# Mutating an antibody Fv against a WYL domain-containing protein

The target is a WYL domain-containing protein from Bacillales, possibly a single domain of it.

Target sequence (residues unprefixed): MKPYELHNMIIDDDFDGEEYVTADFTHENQIYSITFRKADLEIINTWIFQGDGTSLPANLPDYIIESIREDVKMSI

Starting Fv (heavy chain H:, light chain L:, each numbered sequentially): VH: EVQLVESGGGLVQPGGSLRLSCAASGFTLRLVDMNWVRQAPGKGLEWVGQIGNKANGSTTHYAESVKGRFTISRDDSKNSLYLQMNSLKTEDTAVYYCARLEITGKRPVYWGQGTTVTVSS VL: DIVMTQTPLSLSVTPGQPASISCKSSQSLDENSDVILLNWVLQKPGQSPQRLIYEVSNRDSGVPDRFSGSGSGTDFTLKISRVEAEDVGVYYCMQRESLYTFGQGTKLEIK

A model of the two together, with the target as the first chain:
């Protein structure tokens, strides 16, 4: 039983060919996004989405982040 | 280039079965939630069901009208989504779409062209 | 299941005139979140559906500014300030708060 629902993962790369994985999920009725570097799953950024279409930096408990990281690792 | 291509539609008698396929390209299917949506002739859109991404355990959800009769599955090796339809009724006659409907508007949505299922005796 | 009810079901509009479509949900869509997962979808003749407005009032990419969405709670509205010929099709509201449900659709025609 996880305290979040993961909805999708997007794999993309930058102009230097390094790949990233962005996971969108809901937690406590809010929509979040975490971007990881694909090679080592280091966090690049976290966002919380707003009703006006903007995003703000998010602050998430470590246990949520680590659970998301493991889900990403096992799915990619 | 994201593409979704449905196939497997046809004519079937009431009580029969049919399996629809949706071939995905341009993304890895196991990483996203996928939906089936149908549209009966001359009628509106009706959500049929969803299969969750692999990280969510590929959990399925169904509209009450099809629960127990339809099963959604995914084959990761073929990057394909399936809809198994059993105990078909005339009211299941529709165009069936597979769709990638993201939770947030920050992501694009994608629909296939649809495949037609006709249930008649 | 959240039921979405649209009015009117059919609309015939002279080009250049405004149009308004109402959508009511059977339960409030904003009880738990800053983001209300209510979208508007357009299906033009012979085409697959396309997203028009997301999260009540945000226009999707490429959608003209003559389209606007508003609402909260159980009552939502799509407005077209000046209807043009390319606007013909069927408009659906759709909720994403609890799985998915669509309204019945509103067919827009040019008079």
């Amino acid at each position: 039983m996880k305290p979040y629902e993961l909805h999708n993962m997007i794999i993309d790369d930058d102009f230097d060919g390094e790949e990233y994985v962005t996971a969108d999920f809901t937690h406590e009725n809010q929509i979040y996004s975490i971007t990881f570097r694909k090679a080592d799953l280091e966090i690049i950024n976290t966002w919380i989405f707003q009703g006006d279409g903007t995003s703000l930096p998010a602050n998430l408990p470590d246990y949520i982040i680590e659970s998301i990281r493991e889900d990403v690792k096992m799915s990619i | 280039e994201v593409q979704l291509v449905e196939s497997g539609g046809g004519l079937v008698q009431p009580g029969g079965s049919l399996r629809l396929s949706c071939a995905a390209s341009g993304f890895t299917l196991r990483l996203v939630d996928m939906n089936w949506v149908r549209q009966a002739p001359g009628k509106g859109l009706e959500w049929v069901g969803q299969i969750g991404n692999k990280a969510n355990g590929s959990t399925t959800h169904y509209a009450e009208s099809v629960k127990g009769r339809f099963t959604i599955s995914r084959d990761d090796s073929k990057n394909s989504l399936y809809l198994q339809m059993n105990s078909l009724k005339t009211e299941d006659t529709a165009v069936y779409y597979c769709a990638r409907l993201e939770i947030t508007g920050k992501r694009p949505v994608y629909w296939g062209q649809g495949t037609t299922v006709t249930v008649s005796s | 299941d959240i039921v979405m009810t649209q009015t009117p079901l059919s609309l015939s509009v002279t080009p250049g005139q405004p149009a308004s479509i109402s959508c009511k949900s059977s339960q409030s869509l904003d009880e738990n979140s800053d983001v209300i997962l209510l979208n508007w979808v357009l299906q033009k003749p012979g085409q697959s559906p396309q997203r028009l407005i997301y999260e009540v009032s945000n226009r999707d990419s490429g959608v003209p500014d003559r389209f606007s969405g508003s609402g909260s709670g159980t009552d939502f509205t799509l407005k077209i300030s000046r209807v043009e010929a390319e606007d013909v099709g069927v408009y659906y509201c759709m909720q994403r708060e609890s799985l998915y449900t669509f309204g019945q659709g509103t067919k827009l025609e040019i008079k």

All structures and binding outcomes here are predicted by computation, and none is measured.

## H:Asp33→Gln

With H:Asp33→Gln in CDR-H1, the candidate is predicted to bind far more weakly than the parent sequence, meaning the best design so far. Aspartate only grazes His7, whereas glutamine hydrogen-bonds through its backbone to His7 and Asn8. However, H:Asn56 stops packing against Leu6, and H:Glu102 against Asn8, suggesting that the longer side chain unsettles its neighbors.

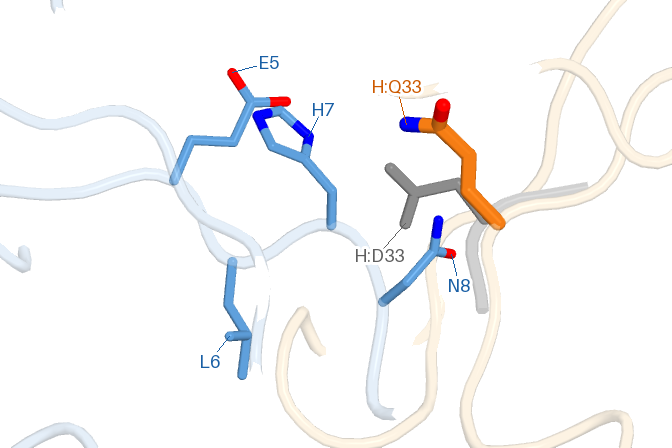
H:Asp33→Gln, with the old side chain gray, the new one orange, and target Glu5, Leu6, His7 and Asn8 blue. The close-ups each come from a single predicted structure, whose polar contacts are dashed; some don't hold up in repeat predictions, and the text doesn't count them.

## L:Asn32→Thr

L:Asn32→Thr in CDR-L1 leaves predicted binding about the same. Threonine replaces glancing contact with Asn29 and Gln30 by a hydrogen bond to Asn29. A bond to this target loop may do little more than replace one to water. The parent sequence stays.

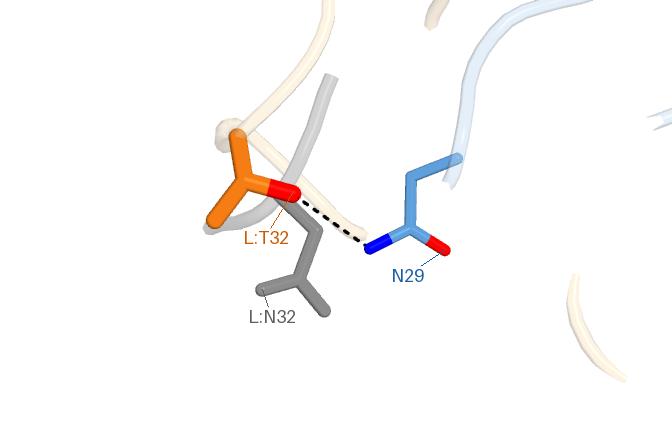
L:Asn32→Thr beside target Asn29.

## H:Arg30→Gln + H:Asn56→Arg + L:Asn32→Phe

These mutations together are predicted to make the Fv bind much more weakly. In the parent sequence, H:Arg30 hydrogen-bonds to the backbone of Ser75, H:Asn56 rests against Leu6 and bonds to its backbone, and L:Asn32 is peripheral. The candidate has no reliable modelled pose, so the loss cannot be traced to any one mutation.

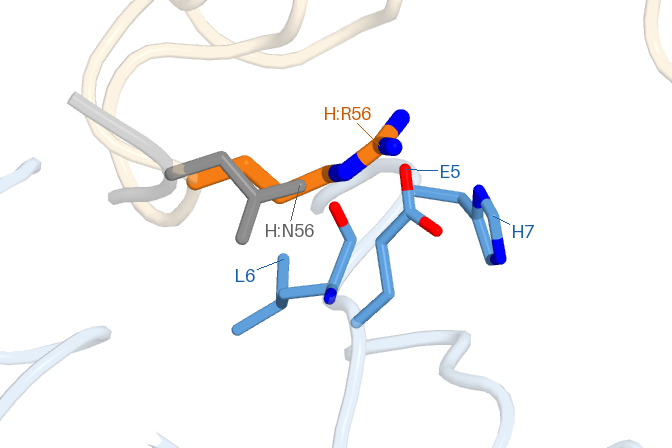
H:Asn56→Arg laid onto the parent's pose, near target Glu5, Leu6 and His7.

## H:Ala55→Lys

H:Ala55→Lys in CDR-H2 gives a candidate predicted to bind far more weakly. Alanine's methyl group sits against Leu6. A long, charged lysine may not fit there, although no dependable structure of the complex emerges to confirm this.

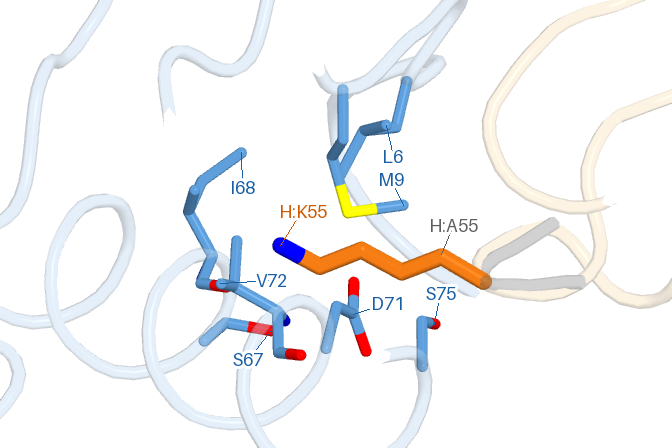
H:Ala55→Lys overlaid on the parent's pose, with target residues including Leu6, Met9, Asp71 and Ser75.

## H:Asp33→His + H:Ile103→Asn

Predicted binding falls sharply with this pair. Both original residues lie by His7: H:Asp33 brushes it, and H:Ile103 in CDR-H3 packs against it. Adding a ring or losing a hydrophobic side chain could each disturb that spot, but the candidate cannot be placed with confidence.

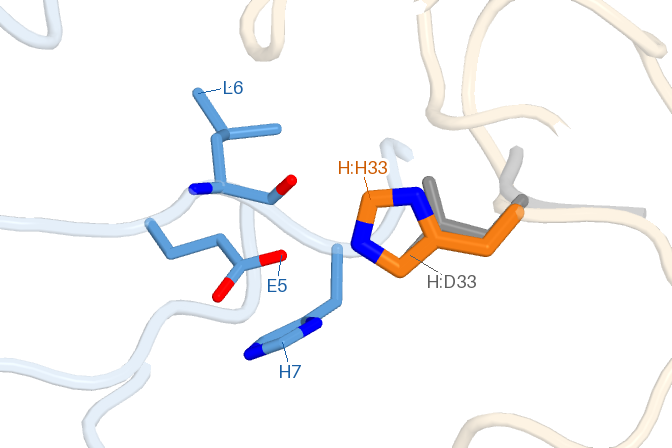
H:Asp33→His laid onto the parent's pose, beside target Glu5, Leu6 and His7.

## H:Leu31→Tyr + H:Asp33→His + H:Asn56→Ile

This combination is predicted to bind much more weakly. H:Leu31 normally pairs backbone to backbone with Met9 and nestles among Met9, Ile11 and Ser75, where tyrosine may be too large. Histidine adds bulk near His7, and isoleucine cannot make the side-chain hydrogen bond from H:Asn56 to Leu6. Without a trustworthy pose, all of these explanations remain open.

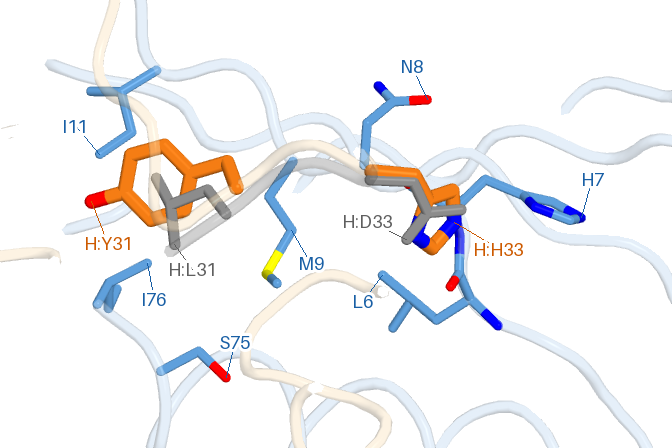
H:Leu31→Tyr + H:Asp33→His overlaid on the parent's pose, with target residues including His7, Met9, Ile11 and Ser75.

## H:Val32→Ser + H:Ala55→Asn + H:Ile103→Ser

With these mutations, the Fv is predicted to bind far more weakly. The original side chains pack against Asn8, Leu6 and His7, respectively, and all become polar. Losing nonpolar cover along this target strand is a plausible cause, though the candidate's binding geometry is unresolved.

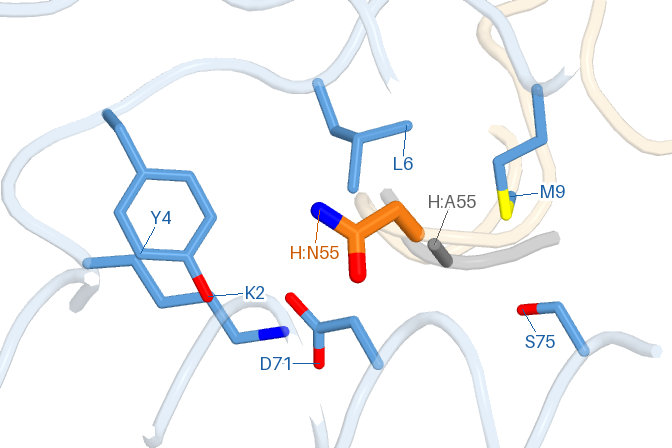
H:Ala55→Asn laid onto the parent's pose, with target residues including Tyr4, Leu6 and Met9.

## H:Asp33→Ile

H:Asp33→Ile alone greatly weakens predicted binding. Aspartate hardly touches His7, and the candidate yields no reliable pose, so contacts do not explain the size of the loss. The site may need a short, acidic side chain.

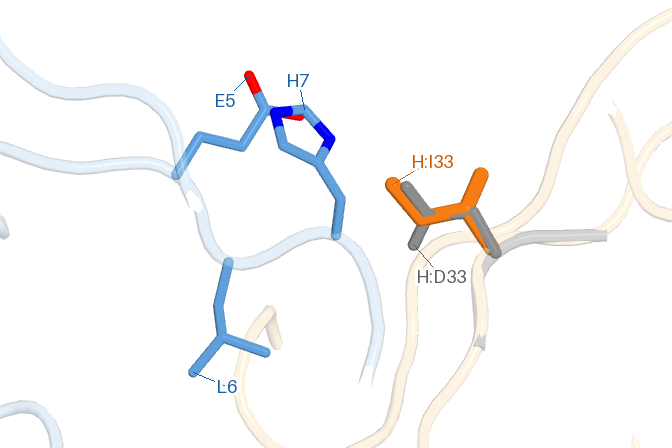
H:Asp33→Ile overlaid on the parent's pose, near target Glu5, Leu6 and His7.

## H:Arg30→Ser + L:Asn58→Asp

The candidate carrying both mutations is predicted to bind much more weakly. Serine loses arginine's hydrogen bond to the Ser75 backbone. In CDR-L2, aspartate loses asparagine's bond to the Gly51 backbone and merely skims Gly53. Packing of H:Glu102 on Asn8 and H:Arg107 on Ile10 also disappears, so the lost bonds may help seat the whole Fv.

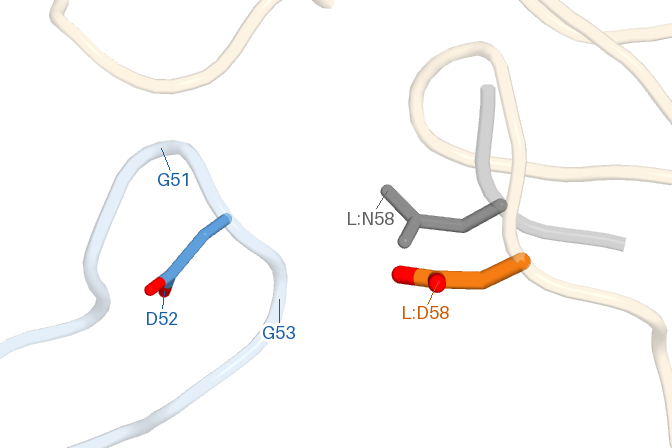
L:Asn58→Asp beside target Gly51, Asp52 and Gly53.

## H:Asn53→Ile

With H:Asn53→Ile in CDR-H2, the Fv is predicted to bind more tightly. Asparagine hydrogen-bonds to the backbone of Leu6 and His7, whereas isoleucine packs against those residues, and H:Glu102 gains a hydrogen bond to Asn8. Burying nonpolar surface here probably repays more than the polar bonds do, since an amide must shed water to form them. This candidate becomes the parent sequence.

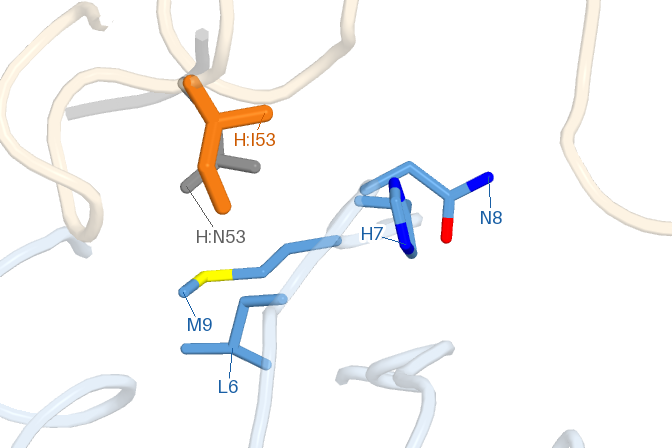
H:Asn53→Ile with target Leu6, His7, Asn8 and Met9.

## H:Asp33→Ser

The H:Asp33→Ser candidate is predicted to bind more weakly and is not kept. In the current parent sequence, aspartate packs against His7 and hydrogen-bonds to it through both backbone and side chain. Serine keeps the backbone pairing and bonds to the His7 backbone, but loses the packing, while H:Arg107 loses a bond to target Ser33. New contacts elsewhere with Lys2, Glu5 and Gln50 apparently do not compensate.

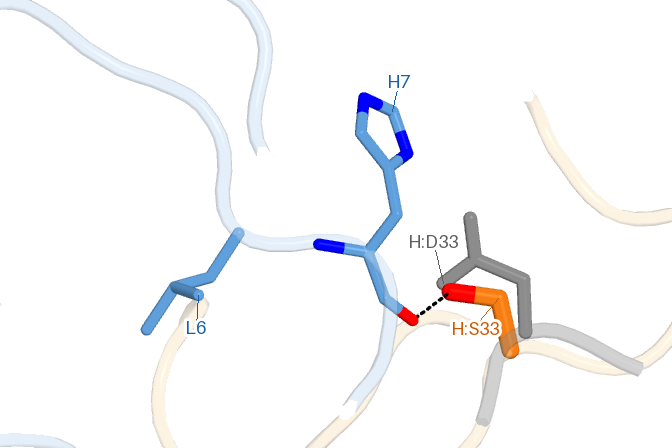
H:Asp33→Ser beside target Leu6 and His7.

## H:Thr104→Val + H:Val109→Asp + L:Asn32→Gly

Predicted binding tightens with this set. H:Val104 in CDR-H3 has a methyl in place of threonine's hydroxyl, and packs against Asp24 as well as Phe49. H:Asp109, like the valine before it, makes no steady target contact, and L:Gly32 only brushes Glu28, Asn29 and Gln30. The gain comes despite H:Lys106 leaving Phe49 and H:Arg107 losing its bond to target Ser33. Broader packing by valine is one possible reason, but no mutation is tested alone. All three enter the parent sequence.

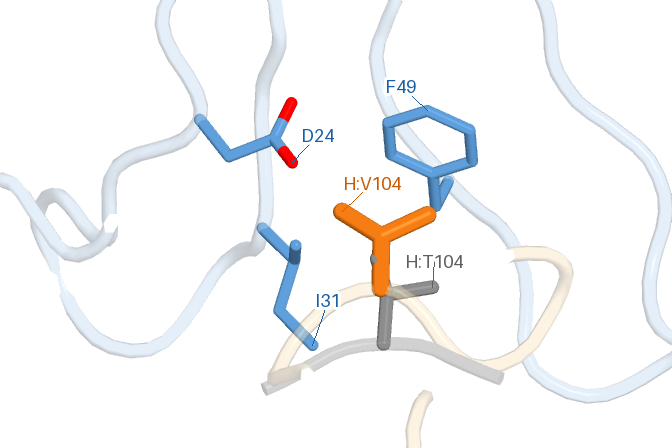
H:Thr104→Val with target Asp24, Ile31 and Phe49.

## H:Asn56→Gly + H:Arg107→Tyr

This pair yields a candidate predicted to bind far more weakly. H:Arg107 in CDR-H3 lies against Ile10 and forms a salt bridge with Asp24, which tyrosine cannot reproduce. Glycine also removes the side chain that holds Leu6. Either loss could matter, and the modelled pose is too uncertain to separate them.

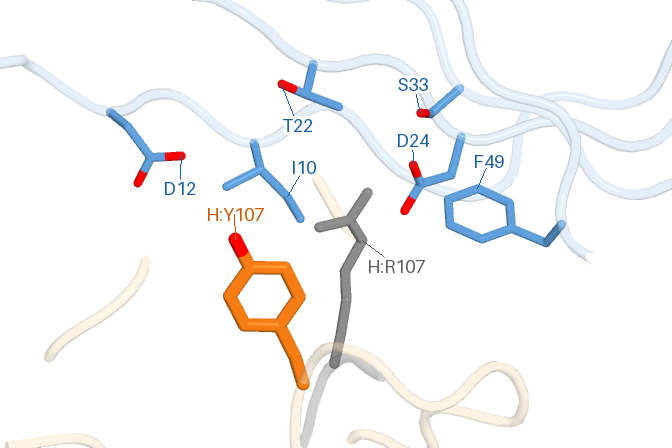
H:Arg107→Tyr laid onto the parent's pose, with target residues including Ile10, Asp24 and Phe49.

## H:Arg107→Val + L:Glu55→Asn

The prediction for these two mutations is much weaker binding. Valine lacks arginine's reach and charge, while L:Glu55 in CDR-L2 has only faint contact with Gln50 and Gly51 to lose. The Asp24 salt bridge is therefore the likelier casualty to matter, though the mutations come together and give no convincing pose.

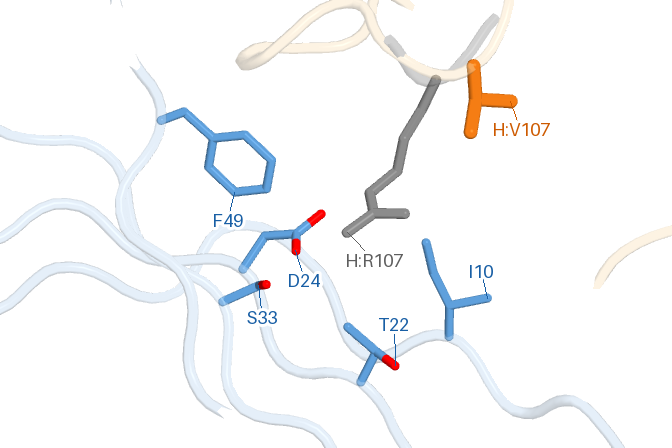
H:Arg107→Val overlaid on the parent's pose, with target residues including Ile10, Thr22 and Asp24.

## L:Val35→Ile

L:Val35→Ile in CDR-L1 makes no appreciable difference to predicted binding. Isoleucine retains the packing against Ile31 and Gln50 and also reaches Phe49. The extra contact may add little because H:Val104 already lies against that ring. Valine stays.

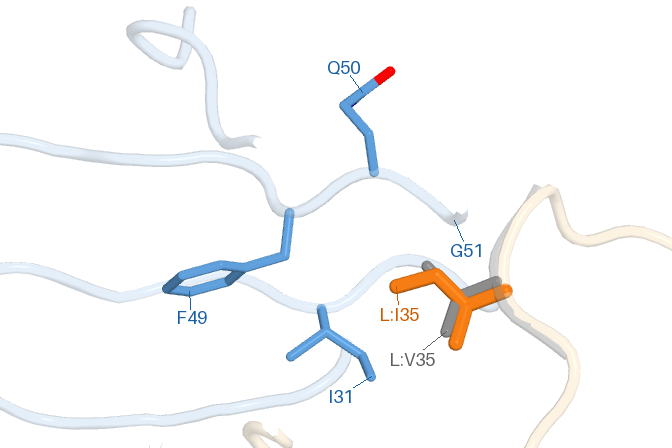
L:Val35→Ile with target Ile31, Phe49, Gln50 and Gly51.

## H:Gly52→Lys + H:Lys106→Thr

With both mutations, the Fv is predicted to bind more tightly. H:Lys52 in CDR-H2 forms a salt bridge with Glu5, where glycine has no lasting contact. H:Thr106 in CDR-H3 gives up lysine's hydrogen bond to the Gly53 backbone and only grazes Phe49 and Gly53, but L:Asn58 now bonds to that backbone. H:Asn56 loses its packing against Leu6. The new charge pair plausibly outweighs the losses, although its effect is not isolated. Both mutations are kept.

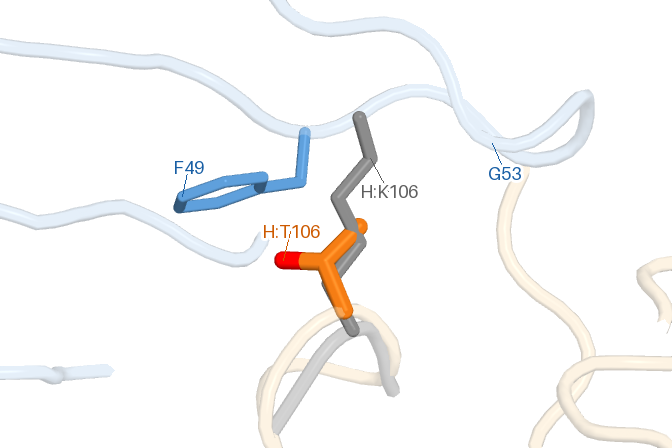
H:Lys106→Thr beside target Phe49 and Gly53.

## The final design

The best design carries H:Gly52→Lys + H:Asn53→Ile + H:Thr104→Val + H:Lys106→Thr + H:Val109→Asp + L:Asn32→Gly. It is predicted to bind far more tightly than the starting Fv, with a confidently modelled interface.

Final sequence: VH: EVQLVESGGGLVQPGGSLRLSCAASGFTLRLVDMNWVRQAPGKGLEWVGQIKIKANGSTTHYAESVKGRFTISRDDSKNSLYLQMNSLKTEDTAVYYCARLEIVGTRPDYWGQGTTVTVSS VL: DIVMTQTPLSLSVTPGQPASISCKSSQSLDEGSDVILLNWVLQKPGQSPQRLIYEVSNRDSGVPDRFSGSGSGTDFTLKISRVEAEDVGVYYCMQRESLYTFGQGTKLEIK

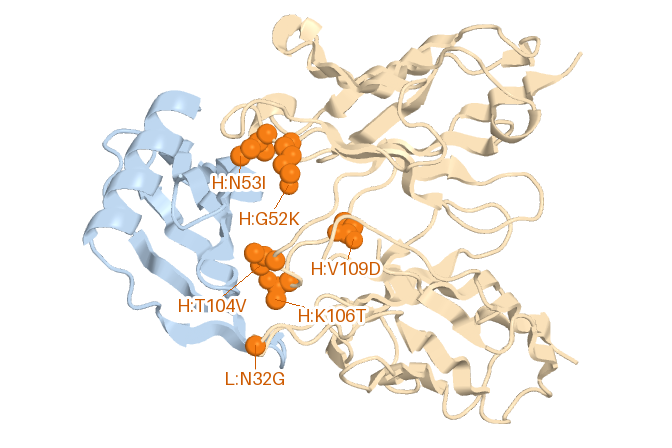
The final complex, with the target pale blue, the binder pale orange, and side chains that differ from the start as orange spheres.

## What this target wants from a binder

The predictions favor a heavy chain that follows the target strand from Glu5 to Ile11, combining backbone hydrogen bonds with aliphatic side chains at H:Leu31, H:Val32, H:Ile53 and H:Ile103. Of the retained mutations, only H:Asn53→Ile is shown to help on its own. Nearby, aspartate is preferred at H:33 over glutamine, isoleucine or serine, and small alanine at H:55 over lysine.

The favored design also meets the target's acids with long, positive side chains, H:Lys52 at Glu5 and H:Arg107 at Asp24. Nonpolar H:Val104 and L:Val35 cover Phe49 and Ile31, while H:Arg30, H:Asn56, L:Ser33 and L:Asn58 hydrogen-bond to the target's backbone.

The predictions argue against combinations that make the aliphatic positions polar, remove H:Arg107, or strip the backbone bonds of H:Arg30 and L:Asn58. Simply adding a contact at L:32 or L:35 brings no predicted gain.